# Side-chain changes at the interface of a minibinder and a cupin protein

The target is a cupin type-2 domain-containing protein from candidate division MSBL1.

Target sequence: MTNENDWIKGEGYRKKVLYDEGDLSSEGVRIQYVEVDAGDRVSPHYHKAQTEVYNVQRGKAILGIDDVDYEVEKGDTLICKSGQVHYVINDFSEKFRLLVVKTNYKEGDSYWEVE

Starting binder sequence: QSFYLFLQSKDKKKVENFMKELIKEVDDKDAKKKLKKLYKKFKKAKTLKERKKILKEFLNILQLFVPGFDGF

The predicted pose of the binder on its target:
């Protein structure tokens, strides 16, 4: 059971693990919230194994996947496949909240784009 | 302080300072030793290409020990 106060602070975002492999009886599956405050952004990165399904819960943002910038809003659903570079830019006025379902989840599977 | 701006920075000193502060956040002895070696290599690197490679390796290790450096 996840504690509702267990937000993990990242750089430009925070995330809350709602359910993990043990909860779901399914190896490599994780369900989490990601929140990005107005004026914040999540830097470009990709995963080699993990695939992610997104559903926008609140607000608006630019959700970038590879070469495409998607302007997303509440109710939109997208997929980010393994190997695809993704990022978030919240230049809007409200907090942006994303529901994220990960498959093939594993630790150490994040690769940041460094320029 | 935006992580995005840090990753886009060509200012060697700013990246060095950020790496130095992040190493302080790591409690695992073996990981801290590896990160310190990468930090020293970063300081000695002569090209932007070499520094970027070292920083990527640094971040790849860091994500296992400092919460929030694994993205979403």
């Amino acid at each position: 059971m996840t504690n509702e106060n267990d937000w993990i602070k990242g750089e430009g975002y925070r995330k809350k693990v709602l359910y993990d492999e043990g909860d779901l009886s399914s190896e490599g599956v994780r369900i989490q919230y990601v929140e990005v405050d107005a004026g914040d952004r999540v830097s470009p990165h990709y995963h080699k194994a993990q695939t992610e399904v997104y559903n926008v819960q609140r607000g608006k943002a630019i959700l970038g996947i590879d070469d495409v910038d998607y302007e997303v809003e509440k109710g939109d659903t997208l997929i980010c496949k393994s190997g695809q570079v993704h990022y978030v830019i919240n230049d809007f006025s409200e907090k942006f909240r994303l529901l994220v379902v990960k498959t093939n989840y594993k630790e150490g599977d994040s690769y940041w784009e460094v320029e | 302080q935006s992580f995005y701006l840090f990753l886009q920075s060509k200012d060697k000193k700013k990246v060095e300072n950020f790496m130095k502060e992040l190493i302080k956040e790591v409690d695992d002895k073996d990981a801290k030793k590896k990160l310190k070696k990468l930090y020293k290599k970063f300081k000695k690197a002569k090209t932007l290409k070499e520094r970027k490679k070292i920083l990527k390796e640094f971040l790849n290790i860091l994500q296992l020990f400092v919460p929030g450096f694994d993205g979403f």

All structures and binding effects described here are computed predictions, not laboratory measurements.

## The binder's C-terminal loop and helix 4

Round 1 makes Gln63Val, Gly71Phe and Phe72Asn in the binder, giving a far poorer predicted binder than its parent, the starting design. In the parent, Phe72 ends the C-terminal loop and nestles among target residues including Val34, Val42, His45, Tyr54, His86 and Val88. The Gly71 backbone hydrogen-bonds to target Tyr13 and Lys15, and Gln63, on helix 4, bonds to the target backbone at Asp109 and Ser110. The variant cannot be placed reliably. A small, polar asparagine probably suits the largely hydrophobic pocket poorly, although the other changes may contribute.

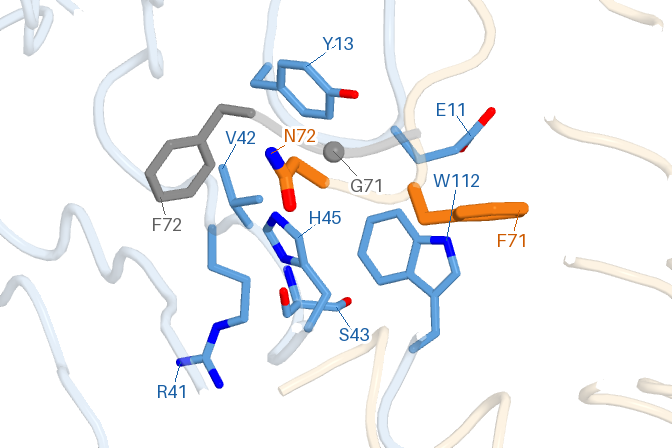
Phe72Asn and Gly71Phe, laid onto the parent's pose near target Tyr13, Val42 and His45, with old side chains gray, new ones orange and target residues blue. Only one of the repeated predictions is pictured each time, with dashes for its possible hydrogen bonds; a bond that most other predictions lack is treated as absent in the text.

Round 2 tries Lys52Arg on helix 4, and the result is neither a better nor a poorer predicted binder. Both side chains lie against target Val114 and Glu115, but arginine lacks lysine's hydrogen bond to the Glu115 backbone. That bond appears to matter little when charge and packing are preserved. The parent keeps Lys52.

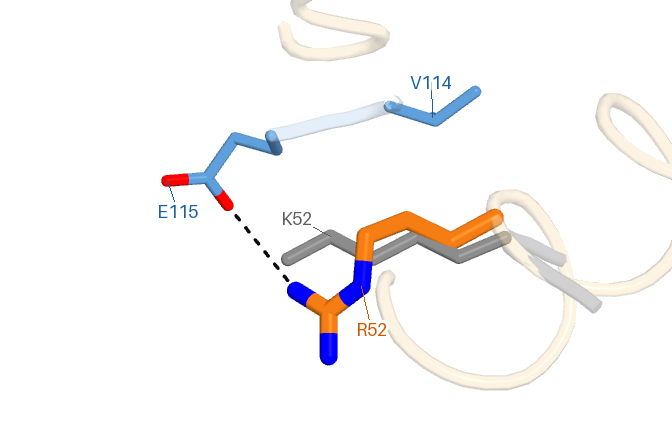
Lys52Arg beside target Val114 and Glu115.

In round 3, Phe6Ile, Leu55Met and Ile61Val produce a better predicted binder, which becomes the parent. Met55 on helix 4 rests against target Val114, as leucine did, while binder positions 6 and 61 make no lasting target contact before or after. Binder Tyr4 meanwhile loses its packing and backbone hydrogen bond with target Ser43. The contacts do not explain the gain.

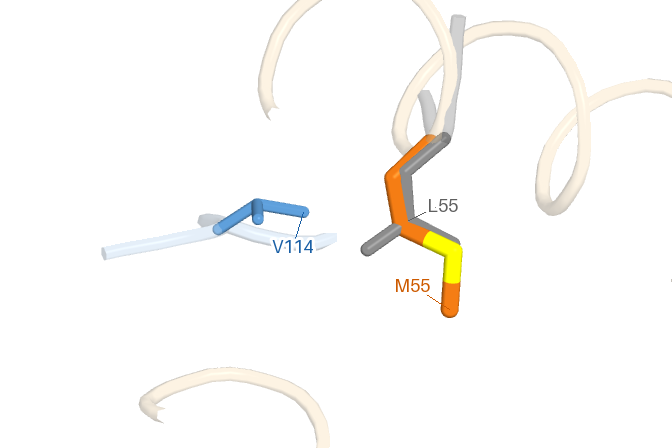
Leu55Met next to target Val114.

## Loop positions 68 to 72

Round 4 combines Phe3Tyr, Gly68Glu, Phe69Glu and Phe72Ser, and is a much poorer predicted binder, with no dependable placement. The parent's Phe3, on helix 1, touches target Glu11 and Trp112, its Phe69 also meets Glu11, and its Gly68 backbone bonds to target Tyr13. The new glutamates may be repelled by Glu11, and serine is probably too small and polar to replace the Phe72 ring.

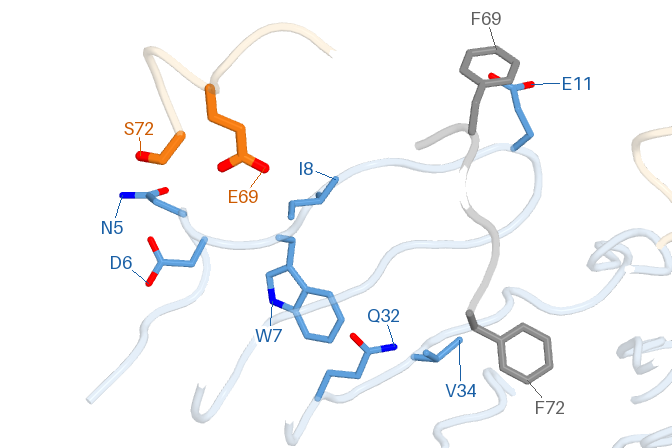
Phe72Ser and Phe69Glu, superimposed on the parent's pose, with target Trp7, Glu11, Gln32 and Val34.

Gln1Asn, Lys52Tyr, Asp70Leu and Phe72His follow in round 5 and give a far poorer predicted binder. In the parent, Asp70 forms a salt bridge with target Lys15, which leucine cannot make, and Gln1 has no stable partner. Histidine keeps a ring at position 72 but is more polar, which may suit the target's valines less well. With the bound arrangement uncertain, no single change can be blamed.

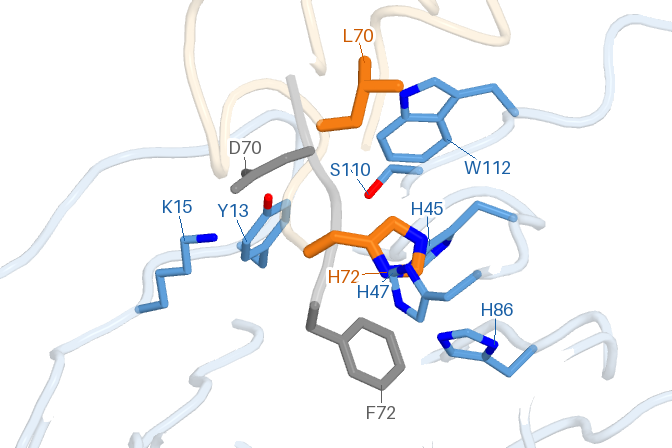
Phe72His and Asp70Leu, overlaid on the parent's pose, with target Lys15, His45, His47 and His86.

Round 6 introduces Tyr4Glu, Asn60Met, Gly68Phe and Gly71Glu. This is a much poorer predicted binder, and its position on the target is unresolved. The parent's Tyr4 packs and hydrogen-bonds with target Arg41, and its Asn60 touches target Tyr111. Both glycines bond through their backbones to target Tyr13. Glycine allows tight turns that other residues strain to make, so larger side chains might distort the loop.

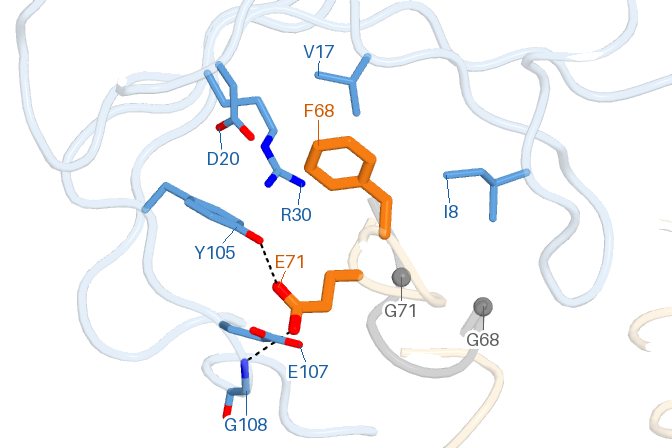
Gly71Glu and Gly68Phe with target Val17, Arg30, Tyr105 and Glu107.

Round 7 tests Phe69Leu alone and yields a poorer predicted binder. Phe69 leans on target Glu11 while its backbone bonds to target Trp112, whereas the leucine variant has no trustworthy pose. Because leucine offers the same backbone groups and is also hydrophobic, its shorter, branched shape is a plausible cause.

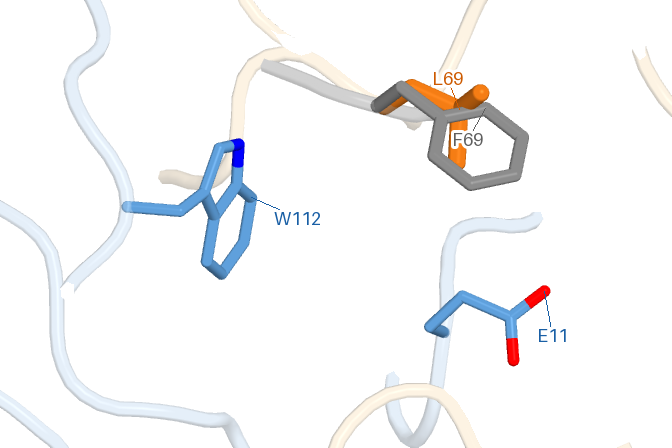
Phe69Leu near target Glu11 and Trp112.

With Lys52Ser, Leu64Val and Phe69Asp, round 8 is a far poorer predicted binder. Its contacts cannot be assigned with confidence, but aspartate would bring a negative charge close to target Glu11. The shorter helix 4 side chains may also give up packing, at position 52 against target Val114 and Glu115 and at position 64 against target Glu107 and Gly108. The round 3 design remains the parent.

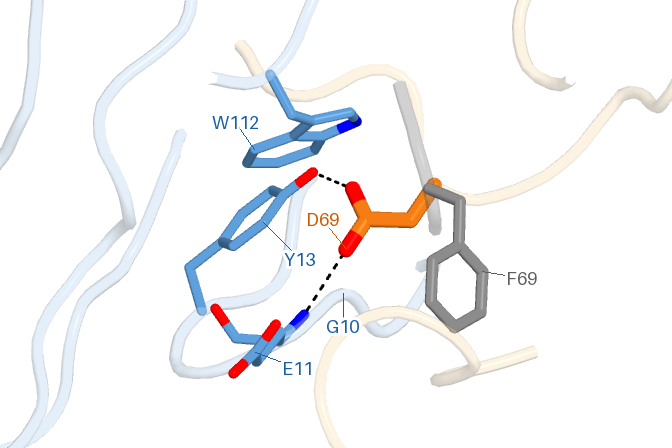
Phe69Asp with target Gly10, Glu11, Tyr13 and Trp112.

## Contacts along the target's C-terminal segment

Round 9 makes Asn60Tyr on helix 4, leaving predicted binding about the same. Tyrosine lies against target Tyr111, as asparagine did. Elsewhere, the binder's loop gains contacts with target Tyr13 and Ser110, but Gly68 loses its bond to Tyr13 and Leu64 leaves target Glu107 and Gly108. These shifts may offset one another, and the change is not kept in this round.

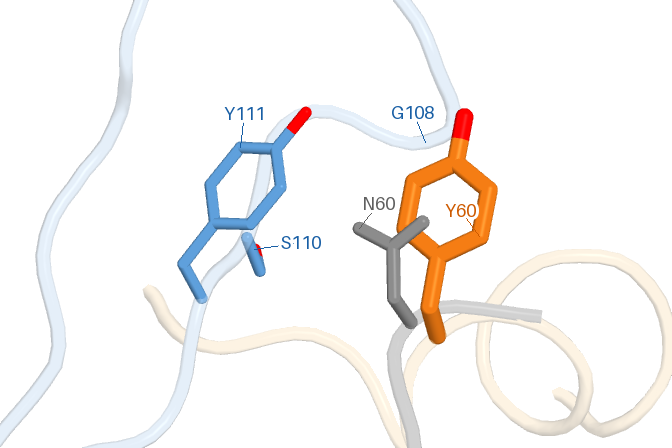
Asn60Tyr beside target Gly108, Ser110 and Tyr111.

In round 10, Leu7Gln, Leu59Phe, Leu64Phe and Phe72Ser make a much poorer predicted binder that cannot be positioned reliably. The parent's Leu7 pairs backbone to backbone with target Glu115, its Leu59 contacts target Trp112, and its Leu64 covers target Glu107 and Gly108. Every variant lacking Phe72 has fallen sharply, which points to the vacated pocket, though that position is never changed alone.

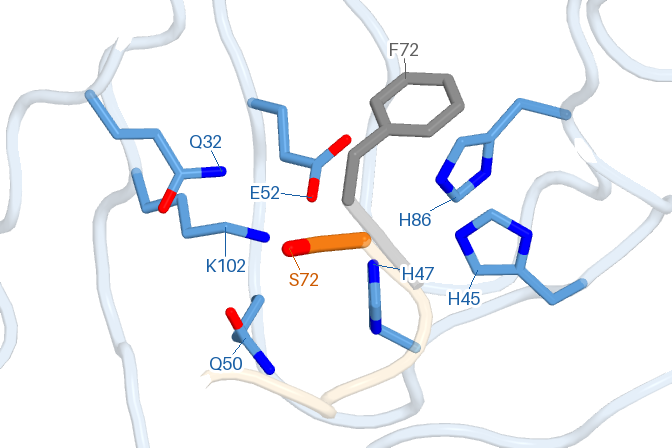
Phe72Ser, laid onto the parent's pose, among target His45, His47, Glu52, His86 and Lys102.

Round 11 brings Phe3Arg, Gln8Lys, Lys56Met and Asp70Gln, and the outcome is a far poorer predicted binder with no clear pose. Arginine replaces a ring that sits against target Glu11 and Trp112, and glutamine removes the charge that pairs with target Lys15. The parent's Lys56 meets target Val114, while its Gln8 only grazes target Glu115. Lost aromatic packing at position 3 is one possible cause among several.

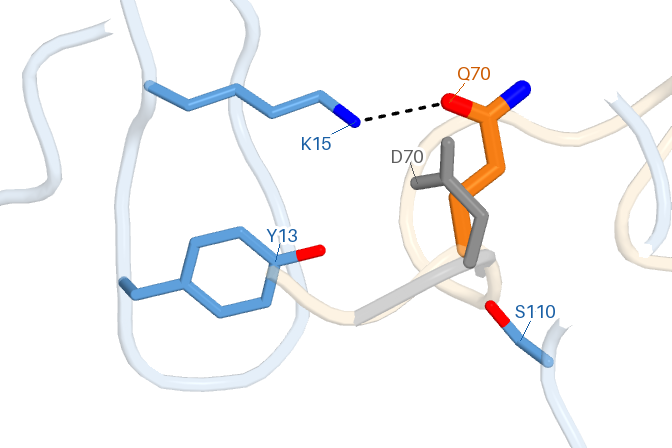
Asp70Gln near target Tyr13, Lys15 and Ser110.

Tyr4Phe, Asn60Glu, Gln63Met and Leu64Ala make up round 12, a much poorer predicted binder. The modelled complex is unreliable, so any explanation rests on the parent. Methionine lacks the amide with which Gln63 can bond to the backbone of target Asp109 and Ser110, and alanine offers little surface to target Glu107 and Gly108. Glu60 also adds negative charge near this acidic stretch, which may be unfavorable.

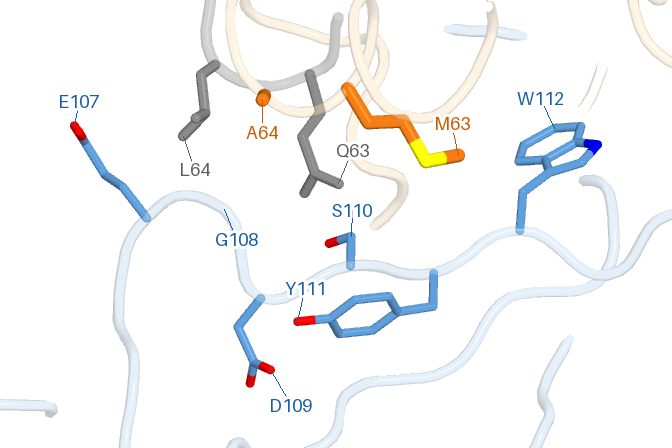
Gln63Met and Leu64Ala along the target segment from Glu107 to Trp112.

## The faces of helices 1 and 4

Round 13 combines Tyr4Trp, Gln8Arg, Lys53Glu and Leu64Phe, and is a better predicted binder, so all four changes are carried forward. Where Tyr4 reached only target Arg41, the larger Trp4 spreads across Arg41, Val42, Ser43, Pro44 and Ile89. Arg8 hydrogen-bonds to target Ser43 and packs against target Glu115, which glutamine merely brushed. Phe64 keeps leucine's partners, and position 53 has no steady target contact. The broader helix 1 surface is the likeliest source of the gain, although no change is isolated.

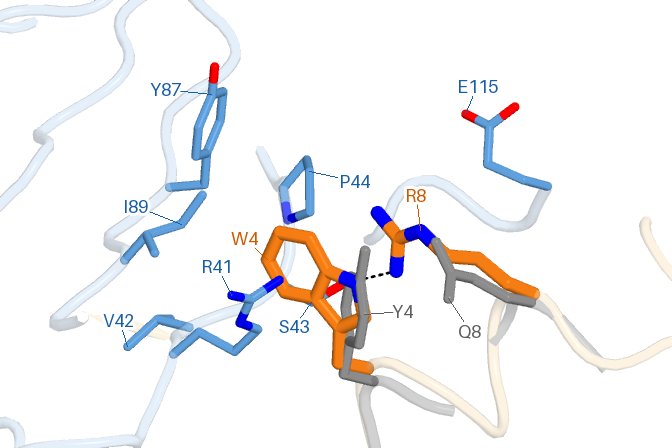
Tyr4Trp and Gln8Arg with target Arg41, Ser43, Pro44, Ile89 and Glu115.

In round 14, Phe3Tyr, Lys56Asp and Phe64Tyr give a far poorer predicted binder whose placement is uncertain. The parent's Phe3 fits against target Glu11, Ser43 and Trp112, and its Phe64 against target Glu107 and Gly108. An added hydroxyl could be costly at either site if buried without a partner. Aspartate also removes the long side chain beside target Val114 and may be repelled by nearby Glu115.

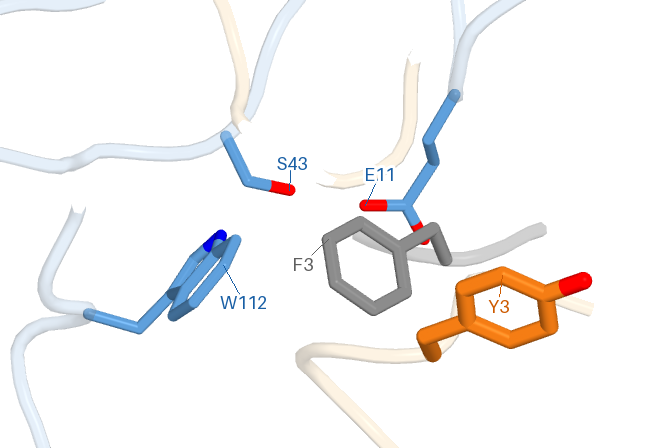
Phe3Tyr near target Glu11, Ser43 and Trp112.

Round 15 applies Asn60Tyr to the current parent, producing a better predicted binder that takes its place. Tyrosine keeps the contact with target Tyr111 and adds a hydrogen bond to the backbone of target Gly108. The same change was neutral in round 9, where this bond did not form. Its value thus appears to depend on its surroundings, perhaps including Phe64, one helical turn away.

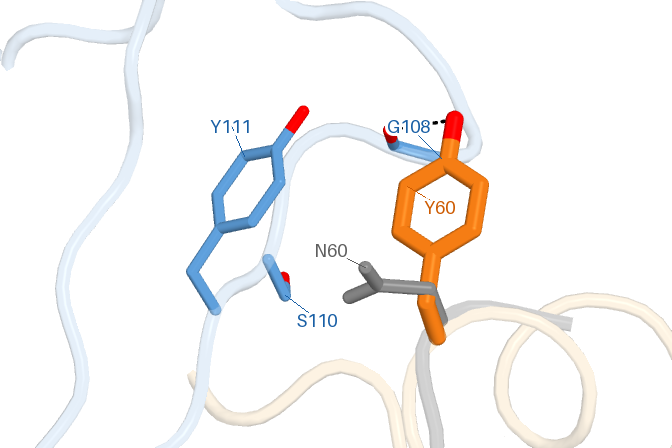
Asn60Tyr with target Gly108, Ser110 and Tyr111.

Phe3Ile, Arg8Gln, Tyr60Trp and Phe64Ile come together in round 16, a much poorer predicted binder. Ile3 retains target Glu11 and Trp112 but loses Ser43. Gln8 gives up the salt bridge that Arg8 now makes with target Glu115, and Ile64 only skims target Glu107 and Gly108. Binder Trp4 also loses target Val42, Tyr87 and Ile89. Trp60 keeps tyrosine's contacts and adds a hydrogen bond to target Tyr111, and new backbone bonds appear elsewhere, but these apparently cannot offset the losses.

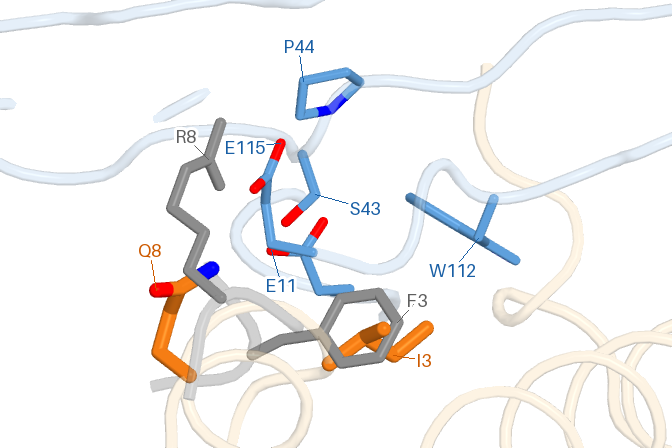
Phe3Ile and Arg8Gln with target Glu11, Ser43, Pro44, Trp112 and Glu115.

Round 17 tests Leu59Gln alone, and the variant is a far poorer predicted binder with no credible pose. Leu59 presses against target Trp112, which binder Phe3 also contacts. Glutamine is similar in size but polar, so the result suggests that this tryptophan needs a hydrophobic partner on helix 4.

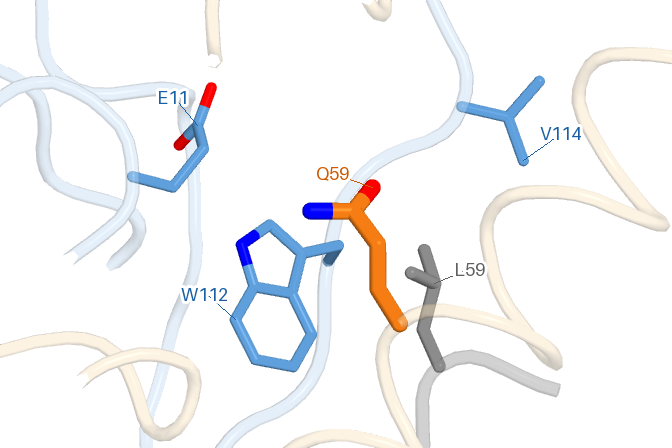
Leu59Gln near target Glu11, Trp112 and Val114.

## Around target Glu11, Lys15 and Ser110

Round 18 introduces Phe3Leu, Tyr60Trp, Gln63Ala and Asp70Trp, resulting in a much poorer predicted binder whose contacts are unresolved. Alanine cannot reproduce the hydrogen bonds from Gln63 to target Asp109 and Ser110, and leucine removes the ring beside target Trp112. Tryptophan may also be too bulky for position 70, next to target Lys15 and Ser110. These effects cannot be separated, and the round 15 design stays the parent.

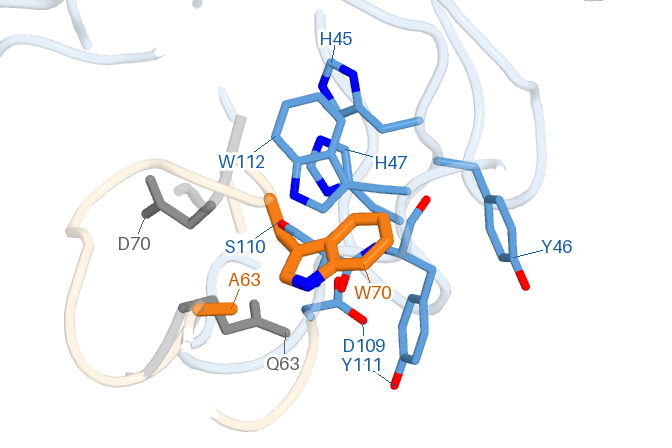
Asp70Trp and Gln63Ala, superimposed on the parent's pose, with target His45, Asp109, Ser110 and Trp112.

Round 19 introduces Glu21Arg, Leu22Lys, Phe69Met and Asp70Ala, resulting in a better predicted binder that is kept. On helix 2, Lys22 forms a salt bridge with target Glu11 where leucine had no steady contact, while position 21 stays off the interface. Met69 preserves the packing against Glu11 and the backbone bond to target Trp112, perhaps because its unbranched chain adapts better than leucine's.

Ala70 loses both the salt bridge to target Lys15 and the backbone bond to target Ser110, and binder Tyr60 loses its bond to target Gly108. These interactions are evidently dispensable in this combination. The new salt bridge may compensate, but it is not tested alone.

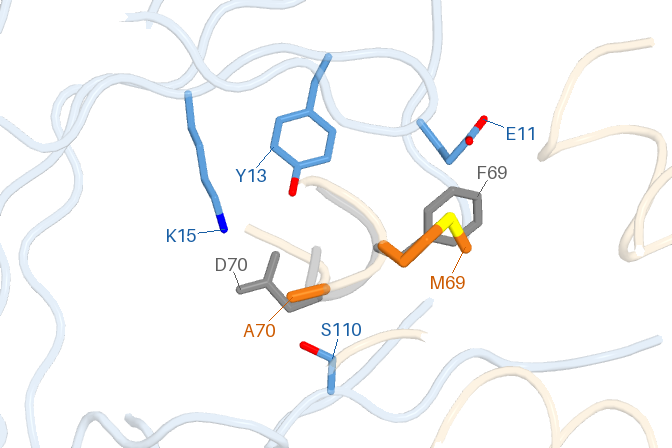
Asp70Ala and Phe69Met with target Glu11, Tyr13, Lys15 and Ser110.

## The interface as a whole

The round 19 design is the best overall. It is a far better predicted binder than the starting design, and its interface is modelled with confidence.

Final binder sequence: QSFWLILRSKDKKKVENFMKRKIKEVDDKDAKKKLKKLYKKFKKAKTLKERKEIMKEFLYVLQFFVPGMAGF

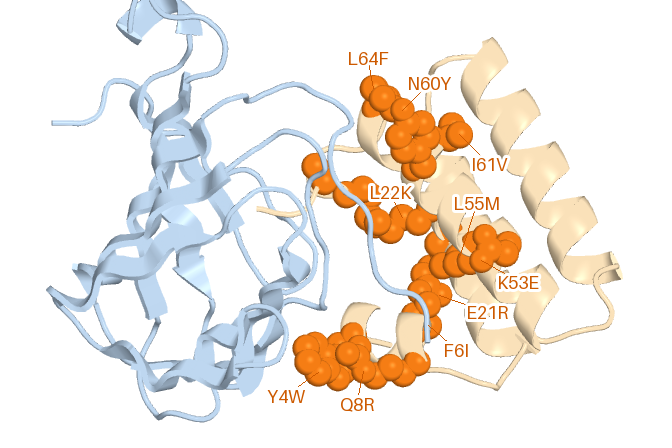
The final complex, with the target pale blue, the binder pale orange and side chains that differ from the start as orange spheres.

The predictions favor a binder that fills the target's Val34, Val42 and Tyr54 pocket with Phe72 and covers target Trp112 with Phe3, Leu7 and Leu59. Along the target's C-terminal segment, they favor Gln63 for backbone hydrogen bonds and, in the later designs, Tyr60 against target Tyr111. Position 69 suits phenylalanine or methionine. Single changes support the preferences at positions 59 and 60 and for phenylalanine over leucine at 69, while the rest are inferred from contacts and grouped changes.

Those groups also favor a broad aromatic ring at position 4 and positive side chains at 8 and 22, facing target Glu115 and Glu11. Position 64 accommodates leucine or phenylalanine, position 52 tolerates lysine or arginine, and position 70 need not be acidic. The predictions argue against polar replacements at 59 or 72, leucine or acidic residues at 69 and, less certainly, replacing Phe3, Gln63 or the loop glycines at 68 and 71.